Scientist: The target is a Rieske domain-containing protein from a Gammaproteobacteria bacterium.

Target sequence: MSEDGFYVVTATTDLAPGDQMHVELDGEDILLCNYRGKFYAVSYYCTHAFMPLEGGYLEDGCVSCPYHGAVFSLADGSVQMPPANGGLKIFPVRVEDDTVAVSATPLNDPA

Starting binder sequence: QFYREILRILTRASKKAFFEIIDFVKNNPEKSDEEAAKVMREIINKYAGEVNEKYPDKYEEIRKLSDEELREIVRFIREQLQ

In silico complex, binder last:
């Protein structure tokens, strides 16, 4: 519901485990990931080179950048592997029944 | 910031165009910026009929970018891919 800042962006069945989707919401570009049945929403662009994280591997609770191999935690956005220096924004996700909703107000303020 | 905004519009309006452009530039480092810009224009035009319905006007603005602007965007992409 838009009144609390959350917008439904997909159905849980439309984003399978291991899949990613680009969400544009309130001027934010967000990567929504299903990692082993749990949904995470992080910045869409890598902080190293402003290239999409979409298509990067989801492994060990992280997403990798497909261009230079920076690795970021899905849970808190922190950098796990170079060359990135700044972490990702992470965004609230709400899963209710068969819907996934996201808020464009980030949970963190990465450096 | 102009170049980031253009790439942002591309990803929102046509993922196919965006990733095909990135893949071409990445896989053809020996081509000049001018040659790659011509291919970028061809790819942008190729997908004009299947853009995200929220962004047809912004996609048309991208189709009207000058050859010089496209060359500079190619240079920007190459810098990001280093």
């Amino acid at each position: 519901m838009s009144e609390d800042g959350f917008y439904v962006v997909t159905a849980t069945t439309d984003l399978a485990p291991g899949d990613q989707m680009h969400v544009e919401l309130d001027g934010e570009d967000i990567l929504l990931c299903n990692y082993r049945g749990k949904f995470y929403a992080v910045s869409y662009y890598c902080t190293h080179a402003f290239m999409p994280l979409e298509g990067g591997y989801l492994e060990d609770g992280c997403v990798s950048c497909p261009y230079h191999g920076a690795v970021f935690s899905l849970a808190d956005g922190s950098v796990q592997m170079p060359p990135a220096n700044g972490g990702l924004k992470i965004f609230p996700v709400r899963v209710e029944d068969d819907t996934v909703a996201v808020s464009a107000t980030p949970l963190n303020d990465p450096a | 910031q102009f170049y980031r905004e253009i790439l942002r519009i591309l990803t929102r309006a046509s993922k196919k165009a965006f990733f095909e452009i990135i893949d071409f530039v990445k896989n053809n480092p020996e081509k000049s910026d001018e040659e790659a810009a011509k291919v970028m224009r061809e790819i942008i035009n190729k997908y004009a009929g299947e853009v995200n319905e929220k962004y047809p006007d912004k996609y048309e603005e991208i189709r009207k970018l000058s050859d010089e602007e496209l060359r500079e965007i190619v240079r920007f992409i190459r810098e990001q891919l280093q």

All structures and binding effects here are computed predictions, not measurements.

True or false: with T to Y at position 11, the binder no longer binds the target as well as the starting design.

Colleague: True, it is predicted to bind far less well. The binder's T11, in helix 1, hydrogen bonds to the target's Y45. Tyrosine also has a hydroxyl, but on a much larger side chain that probably cannot fit there, and no reliable complex emerges. The starting design remains the parent, the best so far.

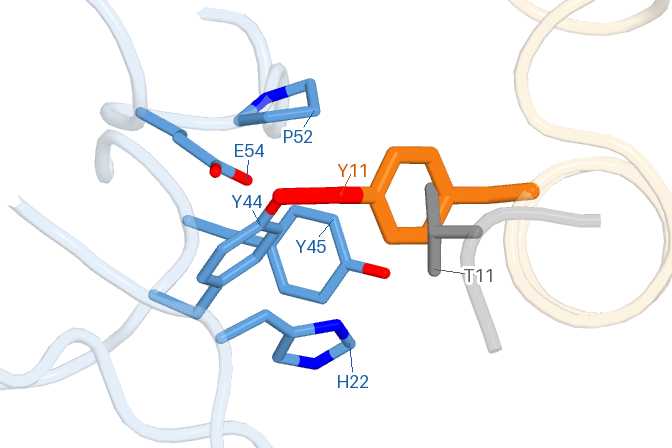
T to Y at position 11, with the old side chain gray, the new one orange, and target residues H22, Y44, Y45, P52 and E54 blue. Throughout, dashed lines are the polar contacts of just the one model drawn; the text goes by what most predictions agree on, which may be fewer bonds.

Scientist: True or false: a variant with K to E at both positions 15 and 26 would outperform the parent.

Colleague: False, it is predicted to fall far short. Both sit in binder helix 2. K15 hydrogen bonds to and rests against the target's H22 and forms a salt bridge with E54, while K26 has no lasting contact. The variant finds no dependable placement. Repulsion between the new E15 and E54 is plausible, though the two changes are not separated.

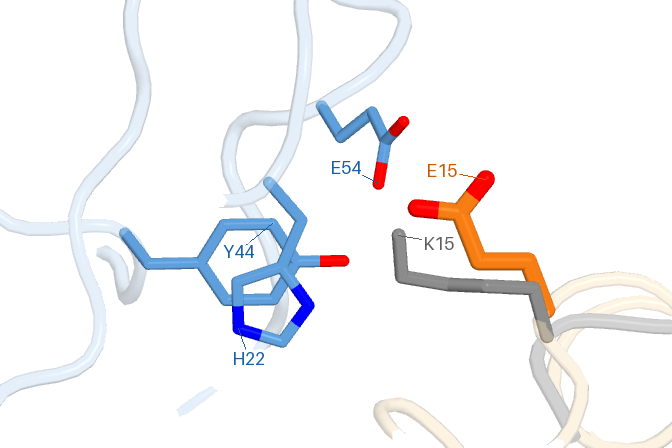
K to E at position 15 near target H22, Y44 and E54, with the variant overlaid on the parent's pose.

Scientist: Can you tell me whether F to Y at position 19, with L to N at position 81, damages the interface?

Colleague: Yes, predicted binding suffers badly. The binder's F19, in helix 2, lies against the target's P52. L81, in helix 5, touches Y67 and makes a backbone hydrogen bond to H68. Both changes add polar groups at nonpolar contacts, which may be why the docking becomes uncertain.

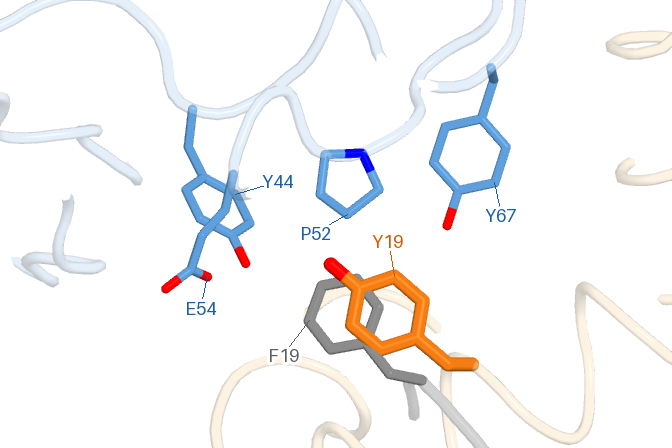
F to Y at position 19, with target Y44, P52, E54 and Y67.

Scientist: I'm curious whether R to T at position 12, with Q to R at position 82, leaves the target bound more firmly.

Colleague: No, much less firmly in the prediction, with no clear binding mode. The binder's R12, in helix 1, forms salt bridges with the target's E24 and D29, which a short, neutral threonine cannot do. Q82, at the binder's tip, bonds to the target's H68 through backbone, so its side chain may matter less.

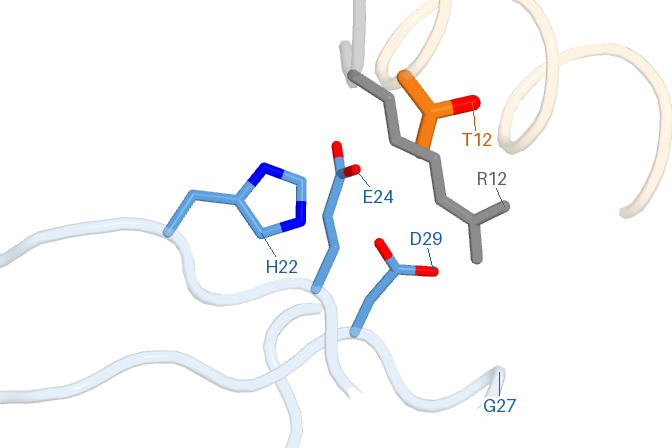
R to T at position 12, with target H22, E24, G27 and D29.

Scientist: True or false: with R to A at position 8 and Q to R at position 82, the binder falls behind the parent.

Colleague: True, it is predicted to fall far behind, without a settled pose. The binder's R8, in helix 1, pairs with the target's D29 and leans on F50. Alanine has neither the charge nor the reach. But both variants carrying R82 fare poorly, so I cannot blame alanine alone.

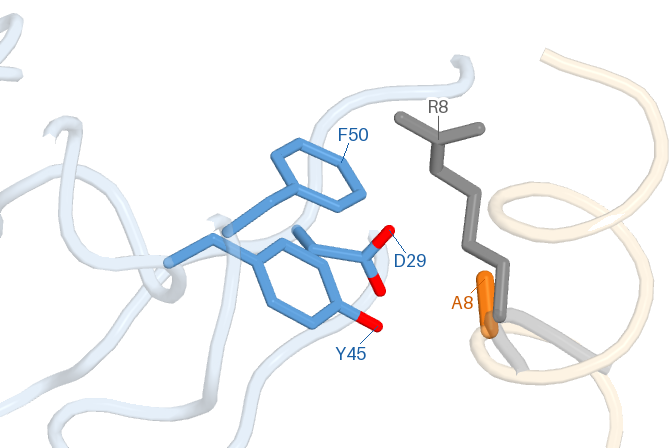
R to A at position 8, with target D29, Y45 and F50.

Scientist: True or false: T to L at position 11, with F to H at position 19, would beat the parent.

Colleague: False, it is expected to do far worse, and its placement is unreliable. Leucine adds bulk and removes the hydroxyl that bonds to the target's Y45. Histidine offers the target's P52 a smaller, more polar ring. Either could be responsible.

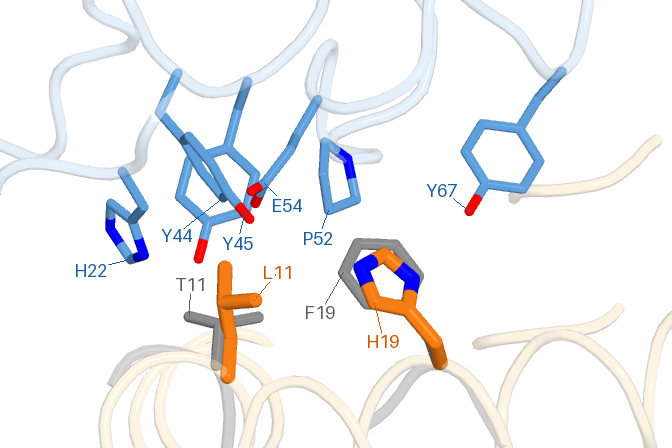
T to L at position 11 and F to H at position 19, overlaid on the parent's pose, with target H22, Y44, Y45, P52, E54 and Y67.

Scientist: Does Y to R at position 55 damage the interface?

Colleague: Yes, predicted binding suffers, though less than in the earlier steps. The binder's Y55, in a loop, hydrogen bonds to the target's E24 and lies against it. Arginine replaces both contacts with a salt bridge. Opposite charges attract, but a flexible side chain may hold this spot less well than the tyrosine ring. The parent stays.

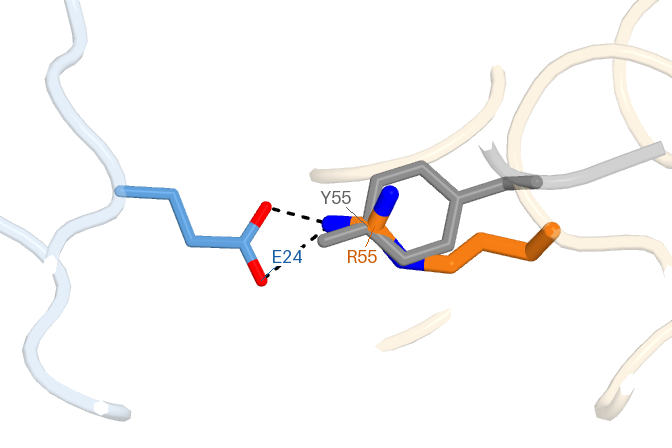
Y to R at position 55, with target E24.

Scientist: Would R to M at position 8, with T to H at position 11, grip the target more firmly?

Colleague: No, the modelled grip is far weaker, and no convincing complex forms. Methionine could still cover the target's F50 but cannot form a salt bridge with D29. Histidine is another large replacement for the threonine beside the target's Y45, which fits the idea of limited room without proving it.

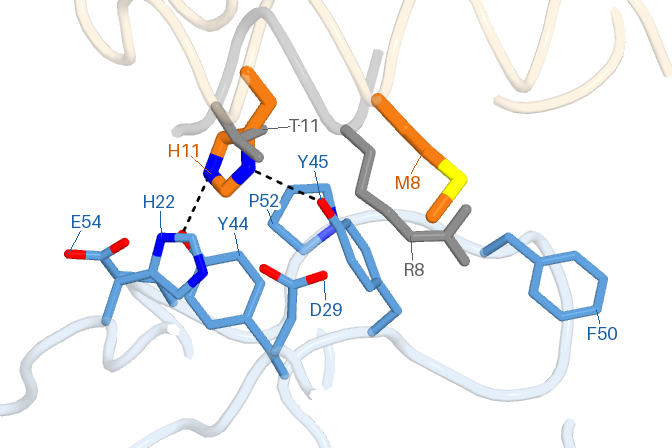
R to M at position 8 and T to H at position 11, with target H22, D29, Y44, Y45, F50, P52 and E54.

Scientist: True or false: with L to M at position 81, the binder no longer matches the parent.

Colleague: True, it is predicted to bind far less well. Methionine is also hydrophobic and keeps the backbone that bonds to the target's H68, yet the pose becomes uncertain. Since this change stands alone, I infer that leucine's branched shape matters against the target's Y67.

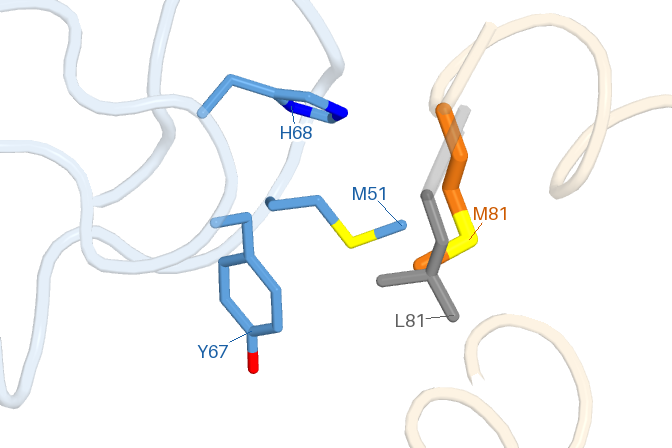
L to M at position 81, with target M51, Y67 and H68.

Scientist: True or false: F to Y at position 18, with Q to E at position 80, would outperform the parent.

Colleague: False, it is predicted to underperform severely, with no trustworthy pose. The binder's F18, in helix 2, presses on the target's P52, and Q80, in helix 5, on A49 and M51. A new hydroxyl or charge could be costly to bury against those nonpolar residues.

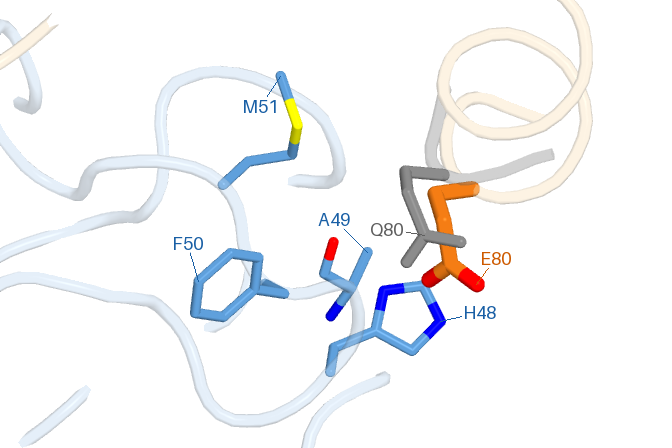
Q to E at position 80 near target H48, A49, F50 and M51, overlaid on the parent's pose.

Scientist: Can you say whether R to K at position 12, with Q to P at position 82, harms the interface?

Colleague: Yes, it is expected to do great harm, leaving the docking unresolved. Lysine keeps the charge but lacks arginine's broad, forked end for engaging the target's E24 and D29 together. Proline constrains the backbone that bonds to the target's H68. Both are reasonable suspects.

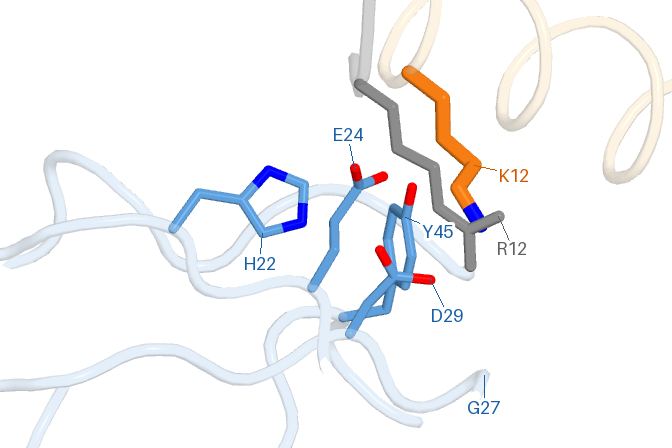
R to K at position 12, with target H22, E24, G27, D29 and Y45.

Scientist: I wonder whether R to E at position 12, alone, leaves the target held more tightly.

Colleague: No, far less tightly by prediction, and the binder has no clear seat. Glutamate puts a negative charge where arginine paired with the target's E24 and D29, probably turning attraction into repulsion. This step shows that position 12 matters in its own right.

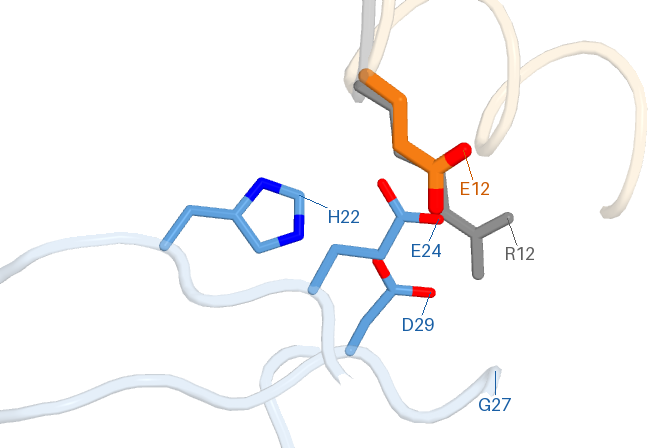
R to E at position 12 near target H22, E24, G27 and D29, overlaid on the parent's pose.

Scientist: True or false: with S to N at position 14, the binder binds less well than the parent.

Colleague: False, it is predicted to bind better, and it becomes the new parent. Neither residue makes a steady target contact from this loop between helices 1 and 2. Elsewhere, the binder's L7 and F76 now meet the target's F50, and K15 leans on the target's E54 instead of H22. The salt bridges from binder R8 to D29 and R12 to E24 disappear. Asparagine may adjust how the helices sit, but that is an inference.

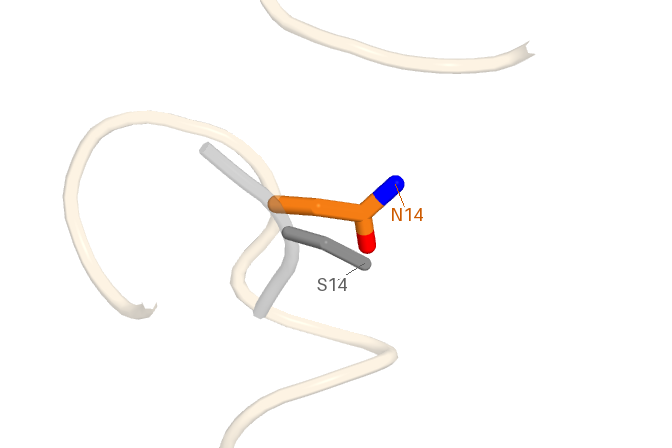
S to N at position 14, with no target residue near enough to be drawn.

Scientist: True or false: Q to S at position 1, with T to S at position 11, would outperform this parent.

Colleague: True, it is predicted to outperform it, and both changes carry forward. Binder position 1 makes no steady contact before or after. S11 keeps the hydrogen bond to the target's Y45 with one methyl group fewer. The binder's R8 regains the target's D29, and K15 shifts its packing from E54 back to H22, hydrogen bonding there too. A small hydroxyl side chain seems to suit position 11, though the credit cannot be divided.

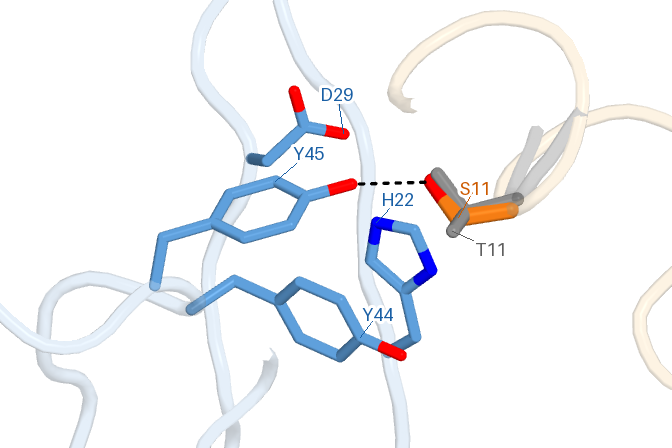
T to S at position 11, with target H22, D29, Y44 and Y45.

Scientist: Does K to F at position 15, with Y to N at position 55, damage the interface?

Colleague: Yes, predicted binding drops sharply, and no firm pose remains. Phenylalanine cannot supply lysine's hydrogen bond to the target's H22 or its salt bridge with E54. Asparagine may be too short to reach the target's E24 as tyrosine does. Neither change is kept.

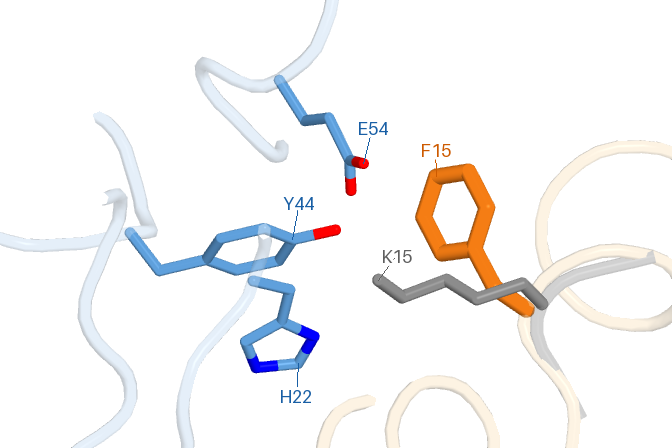
K to F at position 15 near target H22, Y44 and E54, overlaid on the parent's pose.

Scientist: I'm curious whether Y to E at position 3, with I to L at position 77, leaves the target bound more firmly.

Colleague: Yes, more firmly in the prediction, so this becomes the parent. Binder position 3, in helix 1, has no regular target contact either way, and position 77, in helix 5, only grazes the target's M51 with either residue. The binder's S11 gains a backbone hydrogen bond to the target's H22, and K26 now rests on Y67. The changed residues' own contacts do not explain the gain.

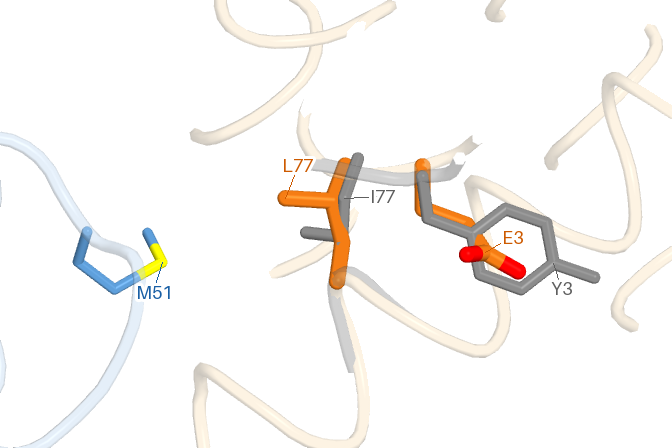
I to L at position 77 and Y to E at position 3, with target M51.

Scientist: True or false: with Y to H at position 55 and Q to I at position 80, the binder no longer binds as well as the parent.

Colleague: True, it is predicted to bind far less well. H55 keeps the hydrogen bond to the target's E24. In the parent, Q80 hydrogen bonds to the backbone of the target's F50 and touches F50 and M51; isoleucine touches A49 and M51 but cannot make that bond. The binder's R12 regains its salt bridge with E24, while S11 loses H22, K26 loses Y67 and F76 loses F50. The missing glutamine bond may contribute, but histidine cannot be ruled out.

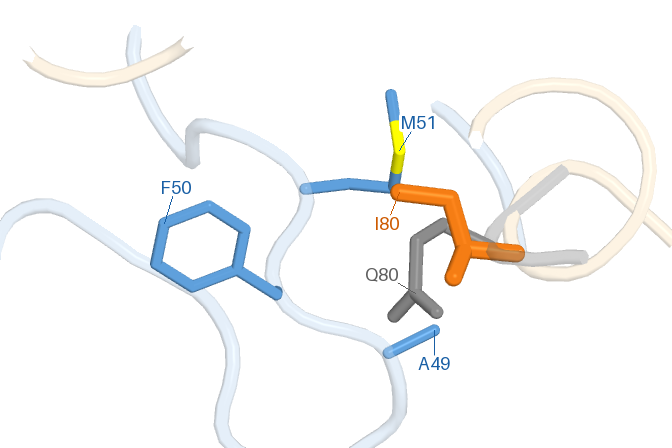
Q to I at position 80, with target A49, F50 and M51.

Scientist: Which design is best overall?

Colleague: The current parent, which carries Q to S at position 1, Y to E at position 3, T to S at position 11, S to N at position 14 and I to L at position 77. It is predicted to bind far better than the start, with a confidently modelled interface.

Its sequence is: SFEREILRILSRANKKAFFEIIDFVKNNPEKSDEEAAKVMREIINKYAGEVNEKYPDKYEEIRKLSDEELREIVRFLREQLQ

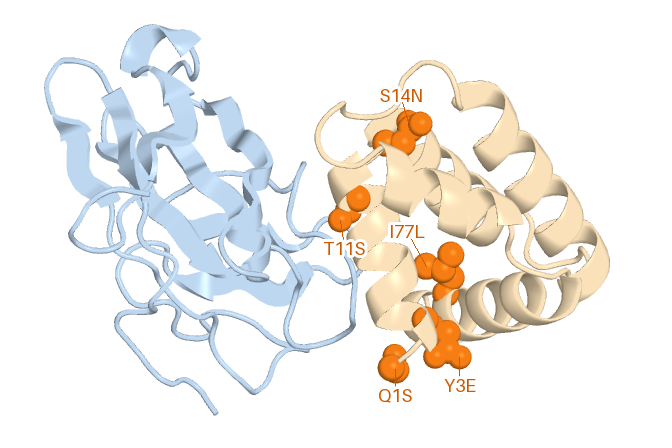
The final complex, with the target pale blue, the binder pale orange and the side chains that differ from the start as orange spheres.

Scientist: What does this target want from a binder?

Colleague: The predictions favor close coverage of the target's F50, M51, P52 and Y67. The binder's R4, L7, R8 and F76 surround F50, its F18, F19 and I22 cover P52, and its I22, K26 and L81 meet Y67. Position 81 prefers leucine even to methionine. Glutamine at 80 and the backbone of 81 and 82 add hydrogen bonds to the target's F50 and H68.

On the polar side, they favor arginine at binder position 12 for the target's D29 and E24, lysine at 15 for E54 and H22, tyrosine at 55 for E24, and a small hydroxyl side chain at 11 for Y45.

They argue against bulk at 11 and negative charge at 12 and, less certainly because those changes come in pairs, against removing the lysine at 15 or adding polarity beside P52. The predicted gains come from subtle changes at or away from the interface that leave the main contacting chemistry in place.